# Side-chain changes at the interface between a minibinder and ribonuclease VapC

The target was ribonuclease VapC from Planctomycetota, and the sequence used may represent one domain of the protein. The binding site comprised several helices and an adjoining loop.

Target sequence: MAIVIDASATLSWLFGEDDPGEWIENHLQAGRLIAPSLWQLEVAHAVLKKERQRHLTRQQADSFLGLLDALPIEIVPPPLRTLQQIAVVARPHQLSAYDATYLDLVIRRQAELLTLDQNLRDAARRLGIPLIEKST

Starting design, a 78-residue minibinder: MTDEERAAAVAAAEERYEAKFDRAFEEWKAEGVKGGMEAFLDIDDPLEDELDAELEAIGKPTTERRRERRERRRGFRQ

Predicted complex (target, then binder):
Amino acid sequence: MAIVIDASATLSWLFGEDDPGEWIENHLQAGRLIAPSLWQLEVAHAVLKKERQRHLTRQQADSFLGLLDALPIEIVPPPLRTLQQIAVVARPHQLSAYDATYLDLVIRRQAELLTLDQNLRDAARRLGIPLIEKST
Amino acid sequence: MTDEERAAAVAAAEERYEAKFDRAFEEWKAEGVKGGMEAFLDIDDPLEDELDAELEAIGKPTTERRRERRERRRGFRQ
């Protein structure tokens, strides 16, 4: 069964927040992770933002971007959707269009969801979608 | 030291730093990105200090590099 990972979980792992490394790392190595192409934009944006804010050098940012590019995450191209179809997914759960893209992928692939975003987690619970939890 | 000799010495010092940076980055990745970006920045800081010392010995000012590094670390957690 595939696992959809979002930017919140990826960036928490990369930035070392909440010490998530080992449990996310295990899923990265299992080779079941997928993400929409939006994920690429979100993680690149976060790294480039730190460089623009002078929190990273160019060399550091390039190395972190290379690390993200090398992650064993299958990028799933978007399905053909009208803007109104995106809204149909988002509105029942009060999600942003960005979060709705992740939820749509989870539903289409009958996947589990790996996210730290509370709005996505709440939507997943309402729909009975399995959430990846921090393991003990 | 001629300008040409100084430029070569700077390039050599930068090359040594880049090699150490790349090795440290690969080791940090191999250990599971332990401690995240901030932990890697802690590993890179002394490597940058070493480069700064080499540049100063060649007669190249490092004041801006050192200031930028301090500001990077101060703001990273914000």

All structures were modelled, and each change's effect on binding was computed rather than measured.

Initially, binder helix 1 lay against target Gln59, Gln60, Ser63, Phe64 and Leu67. The following loop and helix 2 covered a hydrophobic patch including target Trp13, Leu14, Phe15 and Leu56, while helix 3 met the target loop from Arg54 to Thr57. Each variant was made from, and compared with, the best design so far, called the current lead.

## 1. F21L and G36D

Following F21L and G36D, the binder was predicted to bind far more weakly, and the starting design remained the current lead. Binder Phe21 in helix 1 had rested against target Gln59, Gln60 and Ser63, while the binder's loop residue Gly36 grazed target Trp13 through Gly16. The variant could not be placed reliably. Losing the flat ring or crowding the loop with a charged group may have been responsible.

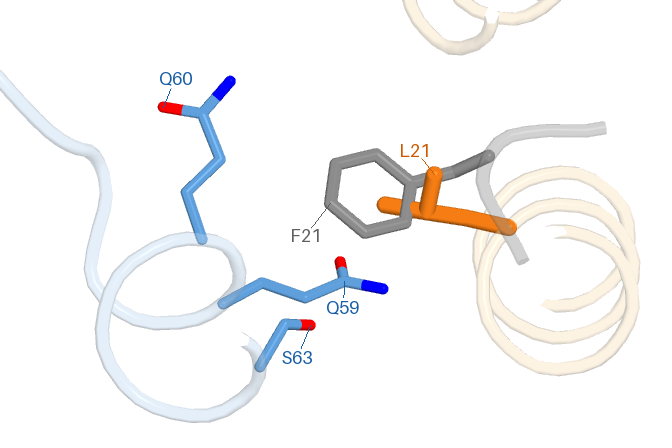
F21L is shown beside target Gln59, Gln60 and Ser63, with the old side chain gray, the new one orange and target residues blue. These views use one predicted model apiece and draw its polar contacts as dashes; the text goes by what most predictions agree on, which may be fewer bonds.

## 2. G35P and L41I

G35P with L41I was predicted to reduce affinity sharply relative to the current lead, and was discarded. Binder Gly35 had skimmed target Phe15 and Gly16, and Leu41 in helix 2 had contacted target Leu56 and Gln60. No dependable complex emerged. Proline restricts a loop's backbone and β-branched isoleucine suits helices less well than leucine, so either could have contributed.

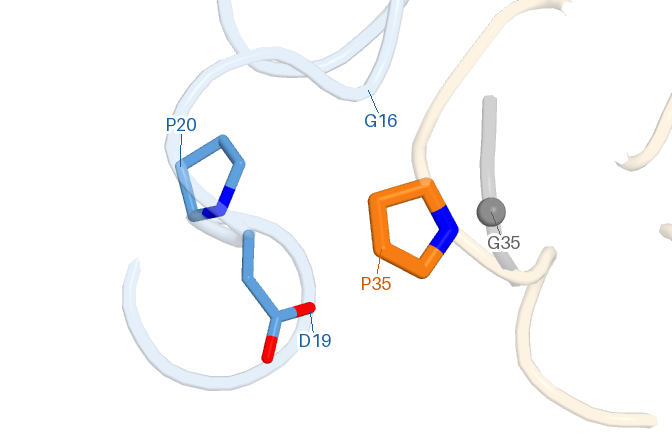
G35P is laid onto the earlier design's pose, near target Gly16, Asp19 and Pro20.

## 3. Y17S and D44T

Under Y17S and D44T, the computed interface became much weaker, and neither change was kept. Binder Tyr17 had only brushed target Gln59, whereas Asp44 in helix 2 had hydrogen-bonded to target Gln60. The variant's position was uncertain, but threonine may have been a poor substitute for the carboxylate as a hydrogen-bond acceptor.

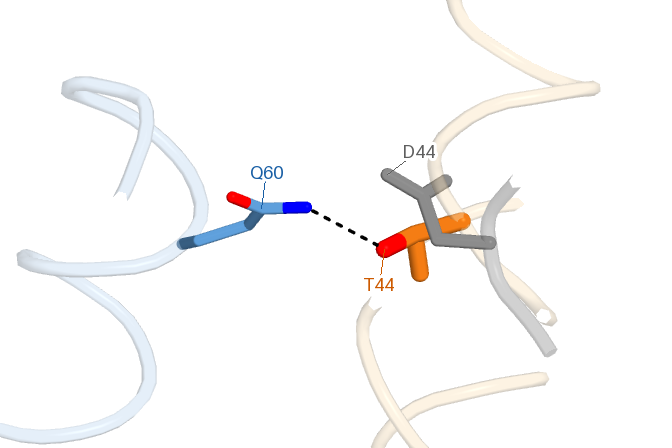
D44T is shown with target Gln60.

## 4. Y17R and F21Y

The Y17R and F21Y variant was predicted to bind better and became the current lead. In helix 1, Arg17 formed a hydrogen bond to target Gln59, which tyrosine had scarcely reached. Binder Tyr21 kept a ring against target Gln59 and Ser63 and added hydrogen bonds to Ser63 and the Gln59 backbone. Binder Glu18 also bonded to Gln59, and binder Arg72 gained a backbone hydrogen bond with target His55. Better pairing with this polar surface probably helped, although neither change was tested alone.

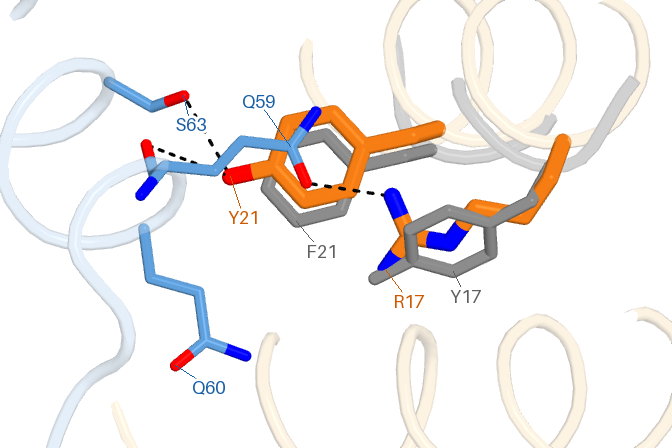
F21Y and Y17R are shown with target Gln59, Gln60 and Ser63.

## 5. F25L and R72F

With F25L and R72F introduced, predicted affinity fell steeply, and the current lead stood. Binder Phe25 in helix 1 had covered target Ser63, Phe64 and Leu67, and Arg72 in helix 3 had run along target Arg54 through Thr57. No reliable binding mode was found. Leucine may have covered the patch less fully, or a rigid ring may have fitted the largely polar loop badly.

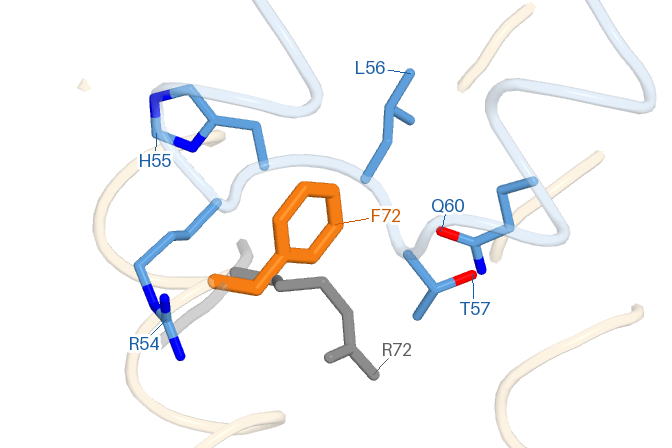
R72F is laid onto the earlier design's pose, beside target Arg54, His55, Leu56 and Thr57.

## 6. F25R and F76W

Following F25R and F76W, modelled binding was far weaker, and both were dropped. Binder Phe76, near the end of helix 3, had touched target His55 and made a backbone hydrogen bond with target Lys50. The variant had no clear placement. Arginine at binder position 25 would bring charge against hydrophobic target Phe64 and Leu67, and tryptophan may have been too bulky.

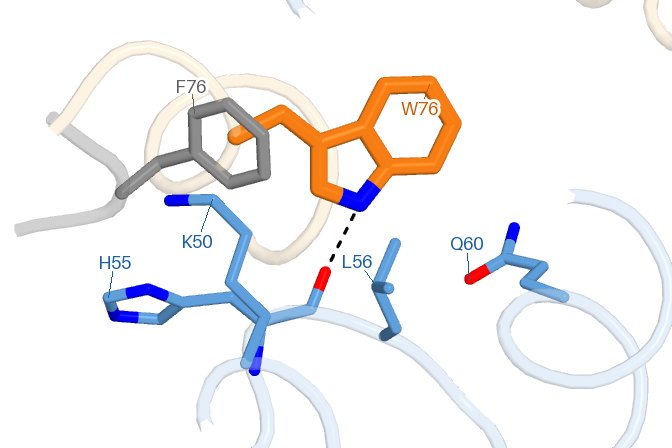
F76W is shown with target Lys50, His55, Leu56 and Gln60.

## 7. Y21R and L41M

Y21R with L41M was predicted to lower affinity greatly, leaving the current lead in place. The changes removed the binder's ring and hydroxyl from target Gln59 and Ser63, and its leucine from target Leu56 and Gln60. No trustworthy complex was obtained. Both replacements are more flexible and may have reproduced those contacts poorly.

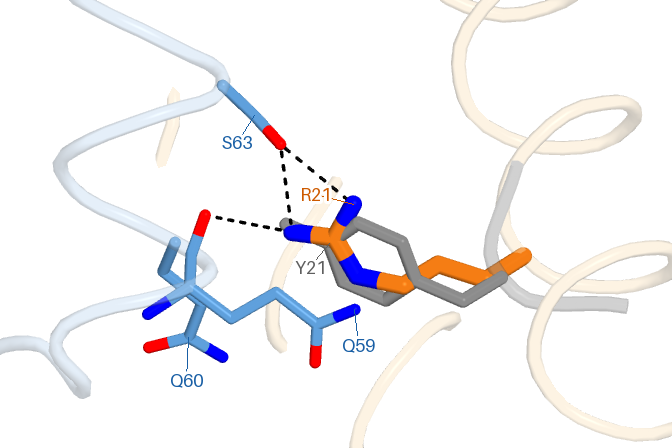
Y21R is shown with target Gln59, Gln60 and Ser63.

## 8. M37L and D44S

Under M37L and D44S, the predicted interface weakened greatly, and the pair was rejected. In helix 2, Leu37 retained methionine's contacts with target Phe15, Leu56 and Phe64, but lost its packing against Leu14, and its backbone hydrogen bond moved from Leu14 to Phe15. Binder Ser44 hardly reached target Gln60, losing aspartate's hydrogen bond. Binder Phe40 also disengaged from target Phe64, suggesting that the helix sat less well.

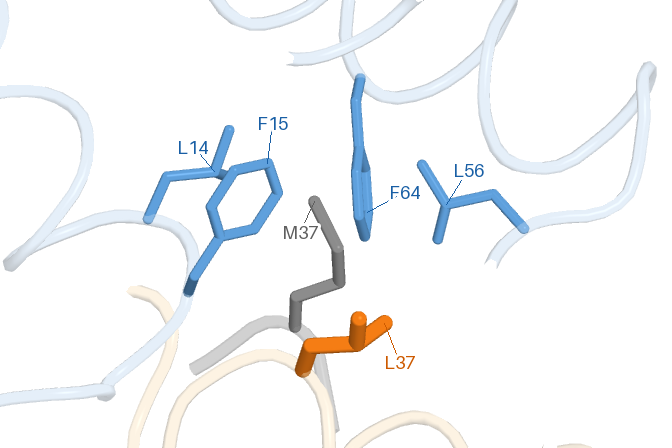
M37L is shown with target Leu14, Phe15, Leu56 and Phe64.

## 9. W28M and G36S

The W28M and G36S variant was dropped, with far worse predicted binding. Binder Trp28 in helix 1 had leaned on target Phe64 and Leu67, and binder Gly36 had lain near target Trp13 through Gly16. Modelling gave no convincing arrangement. The patch may have needed an aromatic partner, or the loop may have depended on glycine's small size and backbone freedom.

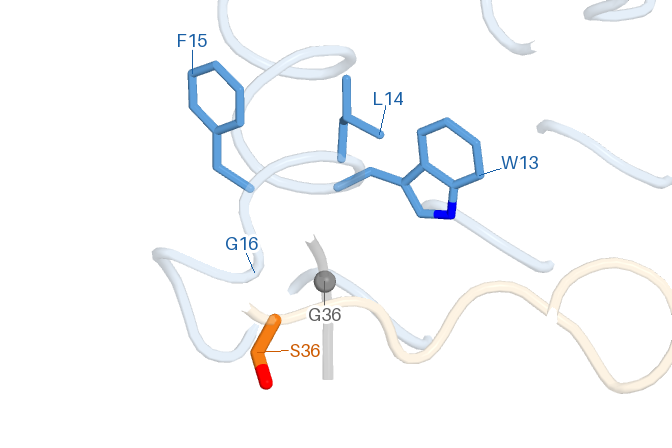
G36S is laid onto the earlier design's pose, near target Trp13, Leu14, Phe15 and Gly16.

## 10. F25H and L41V

With F25H and L41V introduced, computed affinity fell sharply, and neither was retained. Binder His25 still met target Ser63 and Phe64 but lost Leu67. Binder Val41 only grazed target Leu56 and Gln60, where leucine had fitted closely. A more polar ring and a shorter side chain probably buried less hydrophobic surface.

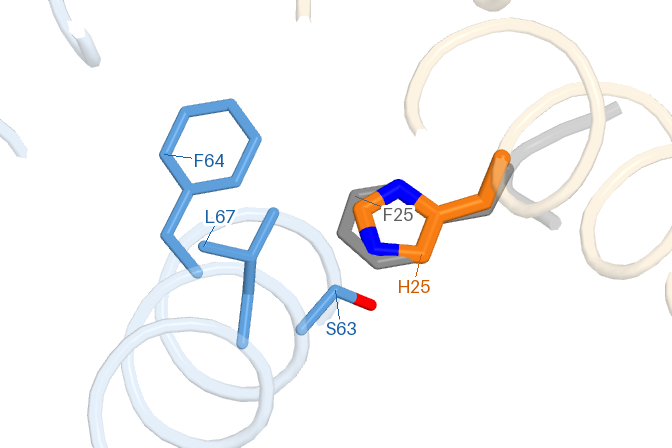
F25H is shown with target Ser63, Phe64 and Leu67.

## 11. K29R and R72D

Following K29R and R72D, the binder was predicted to bind about as strongly as before, and the current lead was unchanged. Arg29 in helix 1 contacted target Leu67 as lysine had. Binder Asp72 gave up arginine's contacts with target His55, Leu56 and Thr57 but formed a salt bridge with Arg54, while binder Arg73 picked up His55. These gains may have offset the losses.

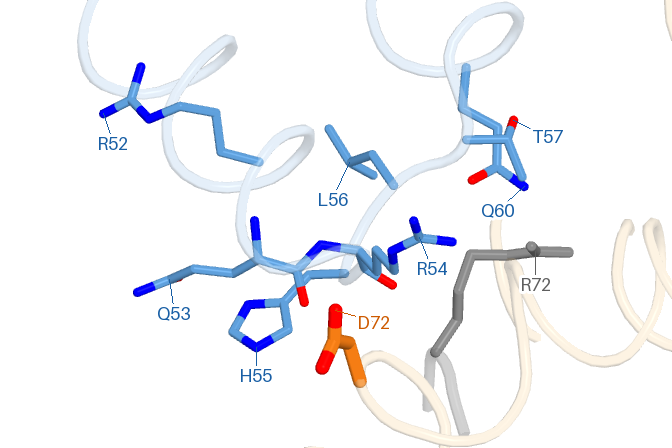
R72D is shown with target Arg52 through Thr57 and Gln60.

## 12. Y21N and V33M

Y21N with V33M was predicted to reduce affinity greatly and was not carried forward. Binder Asn21 still hydrogen-bonded to target Gln59 and Ser63, and Met33 in the binder loop added target Leu67 to valine's contact with Trp13. Binder Arg17 and Glu18 lost their bonds to Gln59, although binder Asp22 gained one. Hydrogen bonding may not have compensated for the missing ring, or methionine may have crowded the loop.

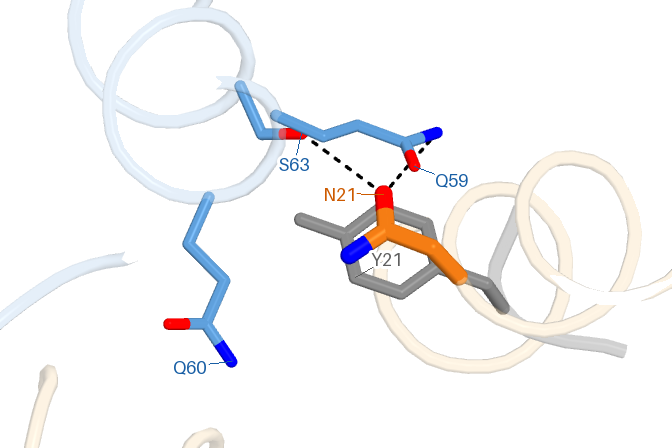
Y21N is shown with target Gln59, Gln60 and Ser63.

## 13. W28Y and M37A

Under W28Y and M37A, the modelled interface became stronger, making this variant the current lead. Binder Tyr28 touched target Phe64 and Leu67 more lightly than tryptophan had. Binder Ala37 lost target Leu56 but kept the backbone hydrogen bond to Leu14 and contacts with Leu14, Phe15 and Phe64. Binder Val33 and Phe76 newly reached target Leu67 and Phe15, respectively. Smaller side chains may have let their neighbours settle closer, but other contacts were lost, so the gain was not clearly explained.

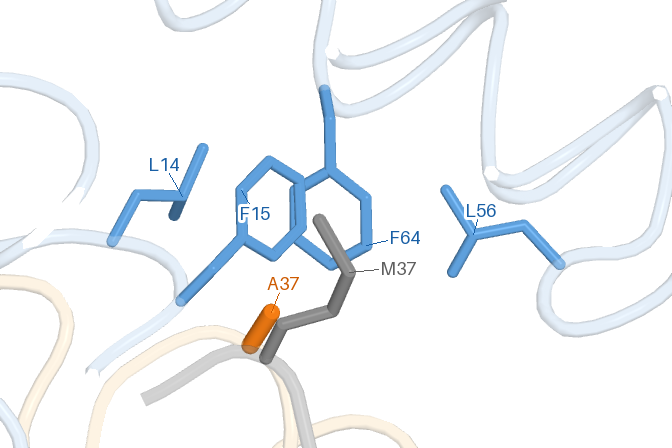
M37A is shown with target Leu14, Phe15, Leu56 and Phe64.

## 14. K29E and F76L

The K29E and F76L variant was expected to bind worse and was set aside. Binder position 29 remained only marginally in contact with target Leu67. Binder Leu76 preserved phenylalanine's contact with target Phe15 and backbone hydrogen bond with Lys50, and added Leu56. These contacts did not explain the decline.

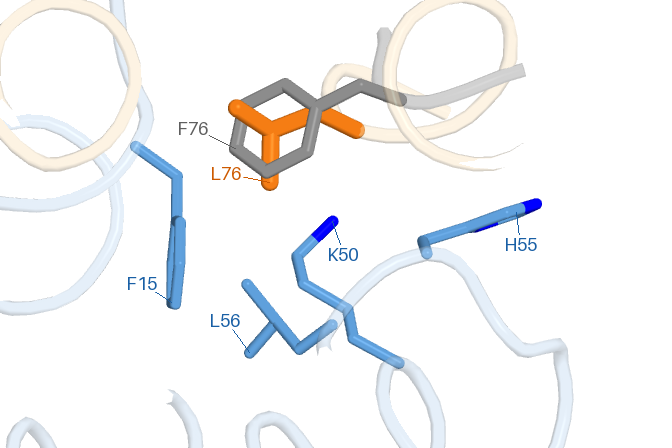
F76L is shown with target Phe15, Lys50, His55 and Leu56.

## 15. R17Y and V33G

With R17Y and V33G introduced, predicted affinity rose, and the variant became the current lead. Restoring binder Tyr17 removed a hydrogen bond to target Gln59, and Gly33 largely surrendered valine's contacts with target Trp13 and Leu67. However, binder Tyr28 now sat against target Phe64 and Leu67, and binder Lys34 reached target Glu25. Glycine may have allowed the loop to rearrange favourably, although its effect was not isolated.

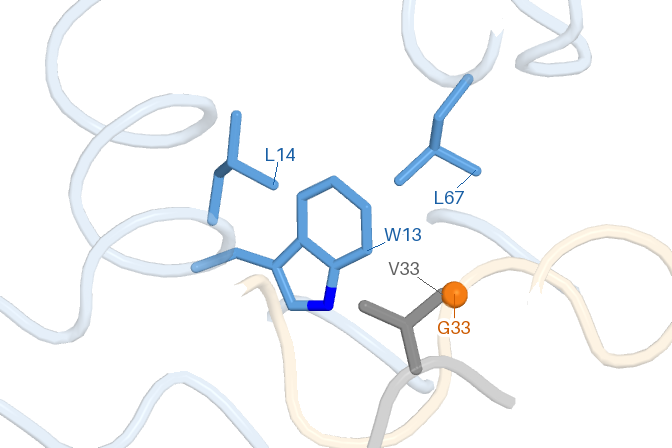
V33G is shown with target Trp13, Leu14 and Leu67.

## 16. K29V and F76S

Following K29V and F76S, predicted binding was far weaker, and both were discarded. Binder position 29 stayed peripheral, near target Leu67. Binder Phe76 had nestled against target Phe15, Lys50 and Leu56, whereas Ser76 merely brushed His55. Binder Leu41 also lost target Phe64. Removal of the large hydrophobic ring was the likelier cause.

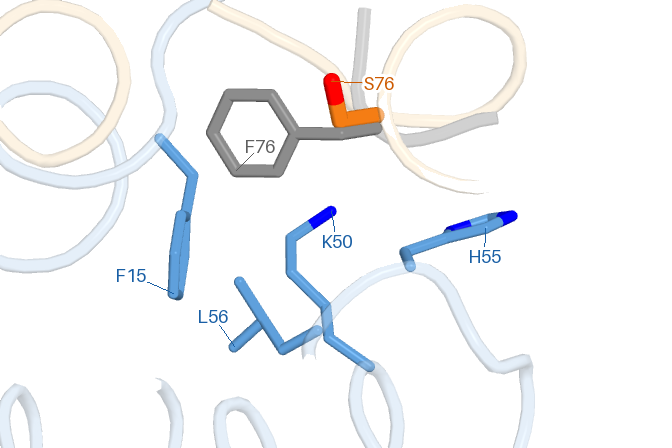
F76S is shown with target Phe15, Lys50, His55 and Leu56.

## The final design and the target's preferences

Variant 15 was the best design, with far stronger predicted binding than the start and a confidently modelled interface. It carried F21Y, W28Y, V33G and M37A, with position 17 returned to tyrosine.

Final sequence: MTDEERAAAVAAAEERYEAKYDRAFEEYKAEGGKGGAEAFLDIDDPLEDELDAELEAIGKPTTERRRERRERRRGFRQ

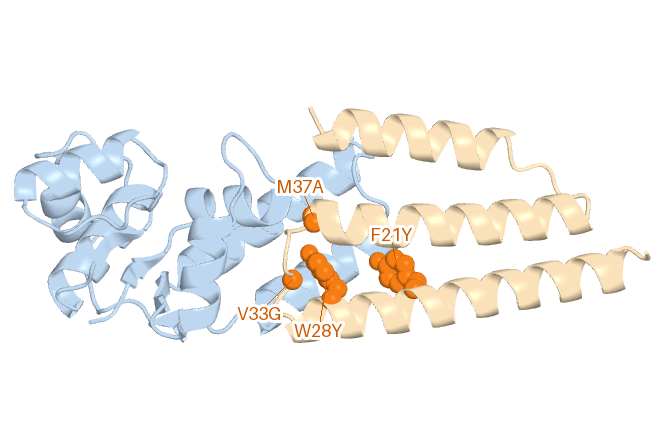
The final complex is shown with the target pale blue, the binder pale orange and side chains differing from the start as orange spheres.

Because changes came in pairs, preferences at individual positions remained inferences. The predictions favoured aromatic binder residues at the main contacts: Tyr21 against target Gln59 and Ser63, Phe25 and Tyr28 over the target's Phe64 and Leu67 patch, and Phe76 against target Phe15, Lys50 and Leu56. In helix 2, they favoured a small Ala37 with its backbone bonded to target Leu14, a hydrophobic Leu41 against target Leu56 and Phe64, and Asp44 hydrogen-bonded to target Gln60. Binder position 72 accommodated arginine or aspartate beside target Arg54.

The predictions also favoured glycine at binder loop positions 33, 35 and 36. They argued against enlarging those residues, removing the rings at 21, 25, 28 or 76, placing polar side chains at 25 or 76, and replacing Leu41 or Asp44.